# Designing a minibinder against a Nocardiopsis acyl carrier protein

The landmark of this site is a serine, the one that in acyl carrier proteins normally bears the phosphopantetheine arm. Our target is an acyl carrier protein from Nocardiopsis, and our binder has 84 residues. All structures and binding outcomes here are computed, not measured.

Target: MESSGAEIAQTTHDEELIKRIAGILAGFTTESDVEITASTGLFDDLGLDSTNILEMLVEIEAEMGLEFDTEELEHGHFETVASLAGFISALQAE

Starting binder: NDDKKEKKRKLLRELLEIVKDPLKIIEKIIDKLVEAAAKEEEDDGDDGNDDEIKKIRIIRNKLLIPVMLSILKIIRKILDVILA

Structure prediction before any mutation:
Amino acid sequence: MESSGAEIAQTTHDEELIKRIAGILAGFTTESDVEITASTGLFDDLGLDSTNILEMLVEIEAEMGLEFDTEELEHGHFETVASLAGFISALQAE
Amino acid sequence: NDDKKEKKRKLLRELLEIVKDPLKIIEKIIDKLVEAAAKEEEDDGDDGNDDEIKKIRIIRNKLLIPVMLSILKIIRKILDVILA
Repeated sequence: MESSGAEIAQTTHDEELIKRIAGILAGFTTESDVEITASTGLFDDLGLDSTNILEMLVEIEAEMGLEFDTEELEHGHFETVASLAGFISALQAE
Repeated sequence: NDDKKEKKRKLLRELLEIVKDPLKIIEKIIDKLVEAAAKEEEDDGDDGNDDEIKKIRIIRNKLLIPVMLSILKIIRKILDVILA
């Protein structure tokens, strides 16, 4: 099993990325009682609308120094925090 | 180039503020159209309202996210040309 080293580094990066995304998302939701985790639904659990998603993307780009390629973004990337984090992680990996 | 990226990001935020009102209007229109379509099935009961609200959310998200992303793409293309 050669995945332990690479998996640990990737898992730590994904966990830190999820925490950063959750922190940004907390500014867009009024539900302070909602715990934001990897499985948290952006629409179903946080109640975000399409304008919140656009603002969130811009905030993530600013915080992480990224520029999303909108042609690669799809509805599935906005289902959960993990979906969004997976997209961003792949983008950062080059 | 970093100054151009920051200026581009500032303009993007300003344009998003302008676009928010039309997007919210489109969102409300889609919600009303999907709600009207759901009422045609049988509207006297509230037993299916939670399921119908979930269906409305799913349809709205599928319709609006491509629109939202297309608007962002267009704005970025315009900013890339103007700020090049």

That serine is target S50. Near it lie hydrophobic target residues such as F43, L54 and F78, among acidic ones such as D49, E55 and E61. Each round mutates the current lead, initially the starting binder.

## Round 1

Problem: Should we consider L64F with L72R a downgrade from the current lead?

Solution: Yes, a predicted downgrade. In the binder's second helix, L64 rests on target S50, and L72 on target L54 and T70. The variant has no reliable pose, so we cannot say what either larger side chain does.

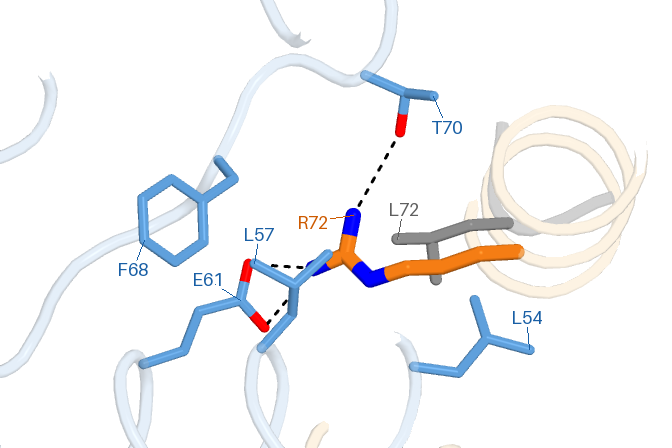
L72R near target L54, E61 and T70, with the old side chain gray, the new one orange and target residues blue. Only one of the repeated predictions is pictured each time, with dashes for its possible hydrogen bonds; the text goes by what most predictions agree on, which may be fewer bonds.

## Round 2

Problem: Were the binder to carry K20R and R76I, how would it fare?

Solution: Likely worse than the current lead. Binder K20, in the first helix, forms a salt bridge with target E55, while binder R76 pairs with target E61 and hydrogen-bonds to the target's F68 backbone. Isoleucine can do neither of R76's jobs, a possible cause, but no dependable pose emerges.

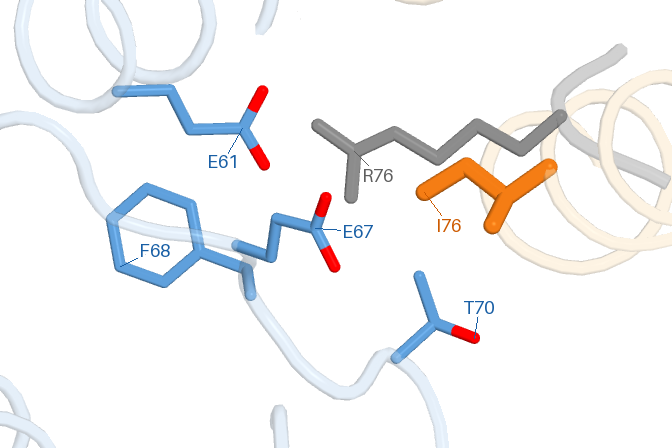
R76I near target E61, E67 and F68.

## Round 3

Problem: What is the net effect of R9L, R57K and L64F?

Solution: Essentially none is predicted. Binder positions 9 and 64 still lie against target A62 and S50, respectively, and position 57 gives up only a glancing touch on target D44. The interface changes little, and we keep the current lead.

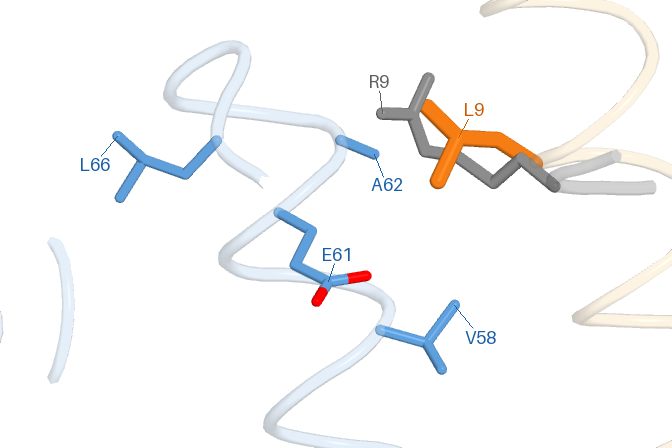
R9L near target V58 and A62.

## Round 4

Problem: How do P66D and L72R look for binding?

Solution: Promising: predicted binding improves. Binder P66 has no lasting contact, whereas D66 hydrogen-bonds to target H75. Binder R72 trades leucine's contact with target L54 for L57, forms a salt bridge with target E61, and hydrogen-bonds to target T70 and the F68 backbone.

Arginine's long stem and charged tip plausibly suit this partly greasy, partly acidic spot. Yet L72R also appears in round 1, so its company seems to matter. We carry both mutations forward.

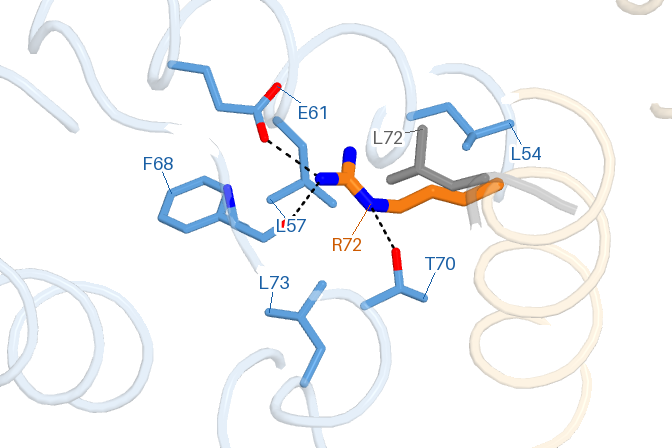
L72R with target L57, E61, F68 and T70.

## Round 5

Problem: Would L16G with E17K be a step down from the current lead?

Solution: Yes, the prediction is a step down. Binder L16 covers target L54 and E55, which glycine only grazes. Binder K17 removes a like-charge clash with target E55 but hardly reaches it. Lost packing, or glycine's tendency to loosen helices, may outweigh that relief.

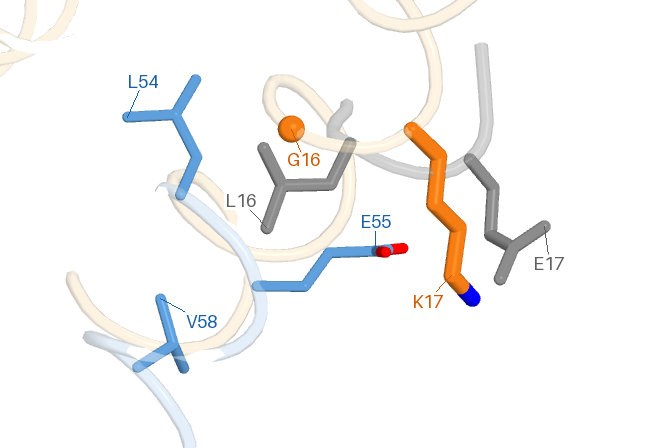
L16G and E17K facing target L54, E55 and V58.

## Round 6

Problem: How would a binder carrying L64N and I65V fare?

Solution: Likely worse. Binder L64 now lies on target F43, with a backbone hydrogen bond to target S50; N64 merely brushes the serine. Binder V65 retains isoleucine's partners, target F43, H75 and F78. Suspicion falls on the small, polar asparagine, though it is not tested alone.

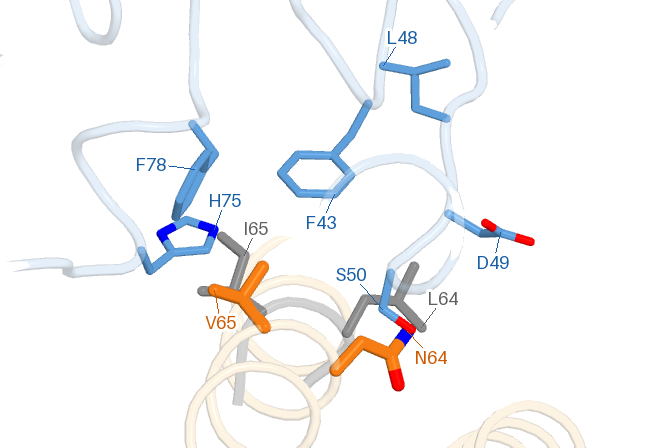
L64N and I65V near target F43, S50, H75 and F78.

## Round 7

Problem: What do E27W and D66S do to binding overall?

Solution: They bring a large predicted loss. Binder E27, although close to the like-charged target D49, hydrogen-bonds to the side chain and backbone of target S50. Tryptophan only leans on that serine, and binder S66 loses the bond to target H75. Polar anchors vanish at both positions, and either could matter.

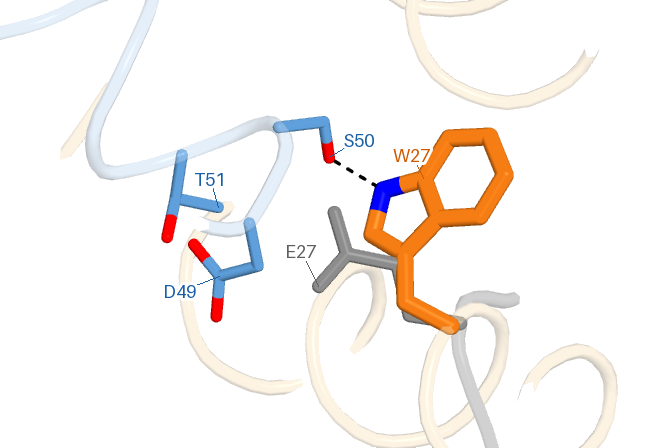
E27W beside target D49, S50 and T51.

## Round 8

Problem: What is the outlook for I65T with L69F?

Solution: Poor; modelled binding deteriorates. Binder T65 keeps target H75 but loses F43 and F78. Binder F69 extends beyond target L73 to E74 and F78, while binder K73 loses its salt bridge to target E71. The ring may disturb its neighbours, but we cannot separate its effect from threonine's.

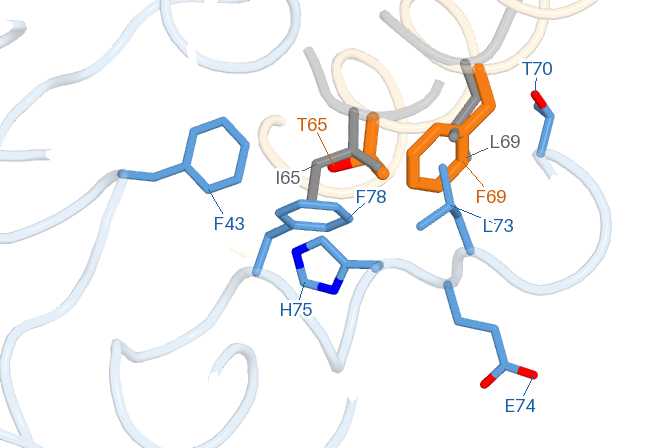
I65T and L69F near target F43, L73, H75 and F78.

## Round 9

Problem: Should E27D with L64F count as a downgrade?

Solution: No, a predicted upgrade. Binder D27 keeps the hydrogen bonds to target S50 and adds bonds to the side chain and backbone of target T51. The shorter acid seems well placed at the start of this target helix, where backbone NH groups are exposed.

Binder F64 adds target D49 to its contacts with F43 and S50, and binder R60 gains a salt bridge to target D44. L64F brings no gain in its earlier combinations, so we credit the pair, and both join the current lead.

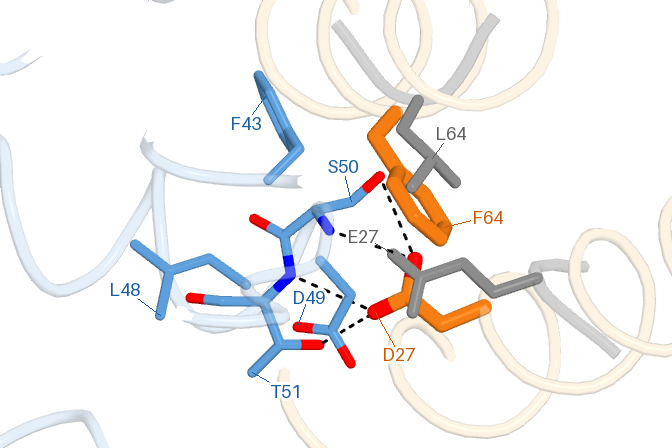
E27D and L64F around target F43, D49, S50 and T51.

## Round 10

Problem: With N61L and L69M, how would the binder compare with the current lead?

Solution: Likely far worse, and it docks differently. Binder N61 touches target F43 and hydrogen-bonds to D44, whereas L61 lands on target L54 and L57. Binder position 69 moves from target L73 to F43, D49 and S50. Perhaps the asparagine's bond, which leucine cannot make, helps set the orientation.

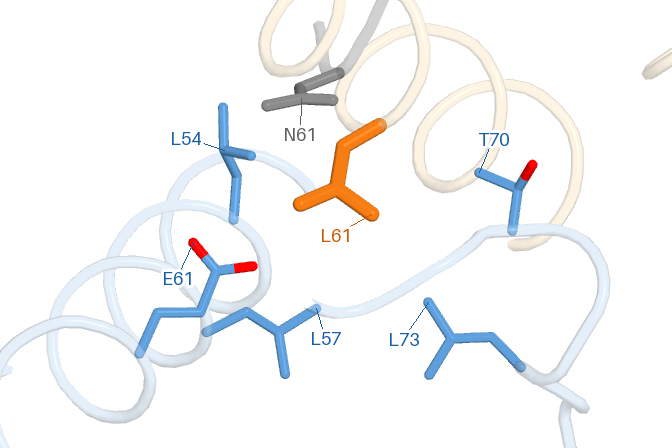
N61L near target L54 and L57, with the old binder laid onto the new pose.

## Round 11

Problem: What is the net effect of L16V and L23M?

Solution: No net effect is predicted. Binder V16 keeps target L54 but lets go of E55 and V58. Binder M23 adds target L54 to S50 and T51, possibly compensating, while binder D27 loses its bonds to target T51. The current lead stays.

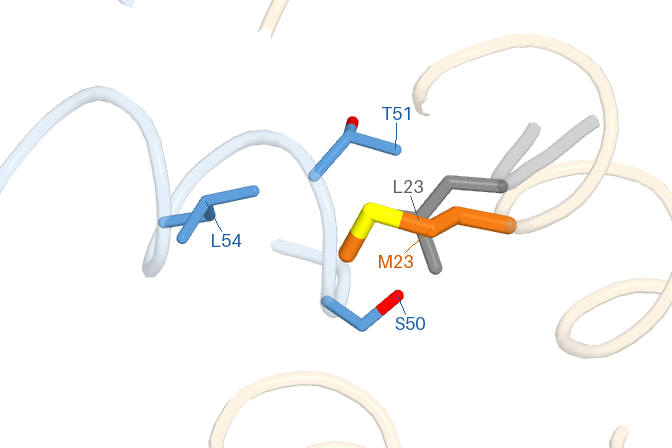
L23M with target S50, T51 and L54.

## Round 12

Problem: How do R57V, D66P and R72S look?

Solution: Very poor; predicted binding falls sharply, with no trustworthy pose. The mutations remove side chains that engage the target: R57 at D44, D66 at H75, and R72 at E61, F68 and T70. The collapse fits a role for these polar links without telling us which matters most.

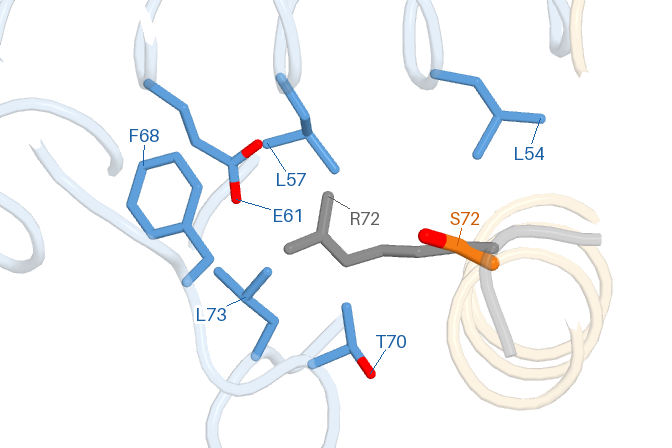
R72S near target E61, F68 and T70.

## Round 13

Problem: Is the variant with A38I, K62N and L79I a downgrade?

Solution: No, it is computed to be an upgrade. Binder positions 38 and 79 make no sustained target contact before or after, and binder N62 touches target H75 just as lysine does. Binder R57 even loses its salt bridge to target D44. The contacts do not explain the gain, but all three mutations are carried forward.

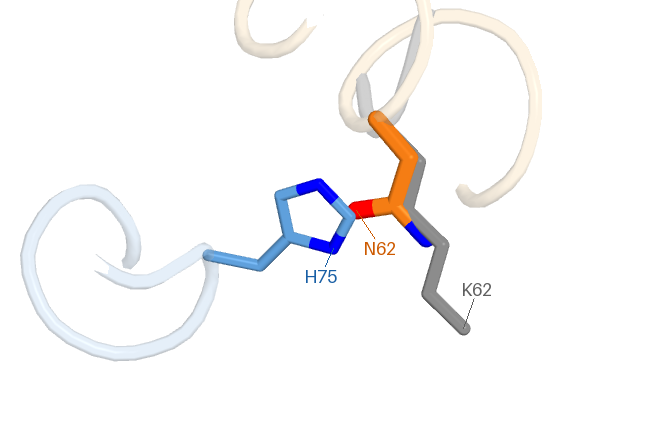
K62N beside target H75.

## Round 14

Problem: Were this new lead to carry L16V and L23M, how would it fare?

Solution: Likely on par, so we leave it unchanged. Binder V16 again retains only target L54, while binder M23 gains L54 and this time leaves T51. Binder D27 again loses its bonds to target T51, suggesting they are dispensable in this combination.

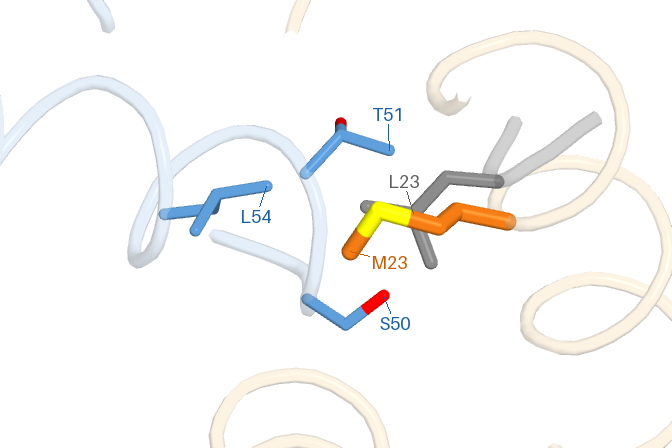
L23M near target S50, T51 and L54.

## Round 15

Problem: What is the combined effect of F64Q, M68F and K73R?

Solution: A large net loss in predicted binding. Binder Q64 stays on target F43 and D49, binder F68 adds target L73 to methionine's contacts, and binder R73 gains a salt bridge to target E71. However, binder D27 loses its packing on target S50 and its bond to that backbone. Perhaps a rigid ring at 68, or the missing ring at 64, shifts the fit. New contacts do not guarantee a better design.

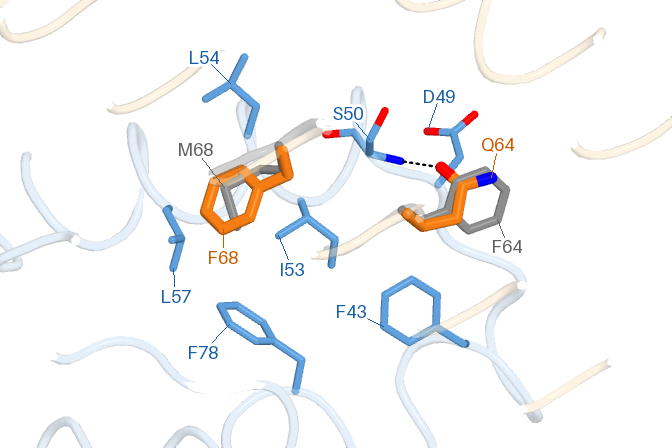
F64Q and M68F with target F43, S50, I53, L54 and F78.

## Round 16

Problem: How do R9L, E52I and I65T look for binding?

Solution: Unremarkable, with predicted binding about unchanged. Binder L9 swaps arginine's hydrogen bonds to the target's E61 and L66 backbone for packing on A62. Binder position 52 stays out of contact. Binder T65 loses target F43 but, unlike in round 8, keeps F78, which may be why it is tolerated. The current lead stays.

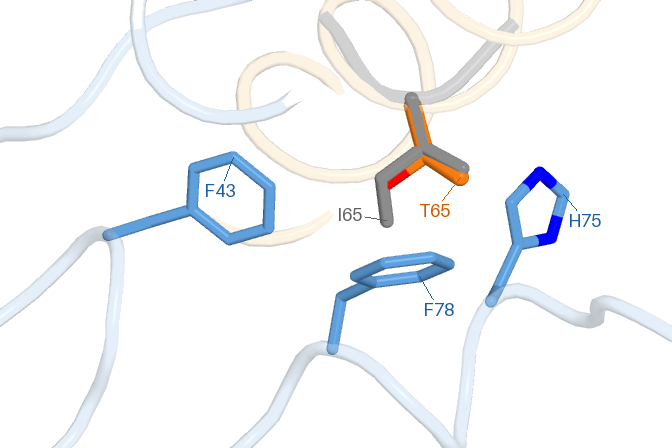
I65T near target F43, H75 and F78.

## What this target asks of a binder

The best design comes from round 13. It carries E27D, A38I, K62N, L64F, P66D, L72R and L79I, has a confidently modelled interface, and is predicted to bind far better than the start.

Final binder: NDDKKEKKRKLLRELLEIVKDPLKIIDKIIDKLVEAAIKEEEDDGDDGNDDEIKKIRIIRNNLFIDVMLSIRKIIRKIIDVILA

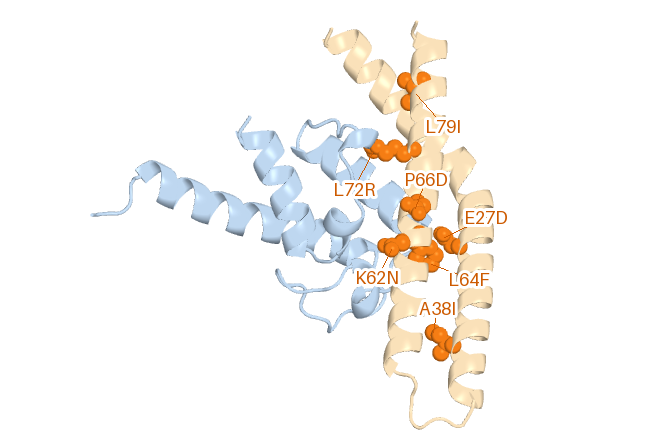
The final complex, with the target pale blue, the binder pale orange and side chains that differ from the start as orange spheres.

Because mutations come in groups, single-position lessons remain inferences. The predictions favor a hydrophobic core: binder L16 and L23 along target L54 and T51, F64 on target F43, I65 near target F78, and flexible M68 across target I53, L54 and L57. Valine at 16 with methionine at 23 is tolerated, as is threonine at 65 in one setting.

Around that core, they favor well-placed polar side chains: a short acid at binder 27 for target S50, asparagine at 61 for target D44, aspartate at 66 for target H75, and arginine at 72 for target E61, F68 and T70. Binder K20 and R76 supply further positive charge to the acidic rim.

They disfavor combinations that strip those polar anchors or put glycine at 16, a polar side chain at 64, or a bulky ring at 27, 68 or 69.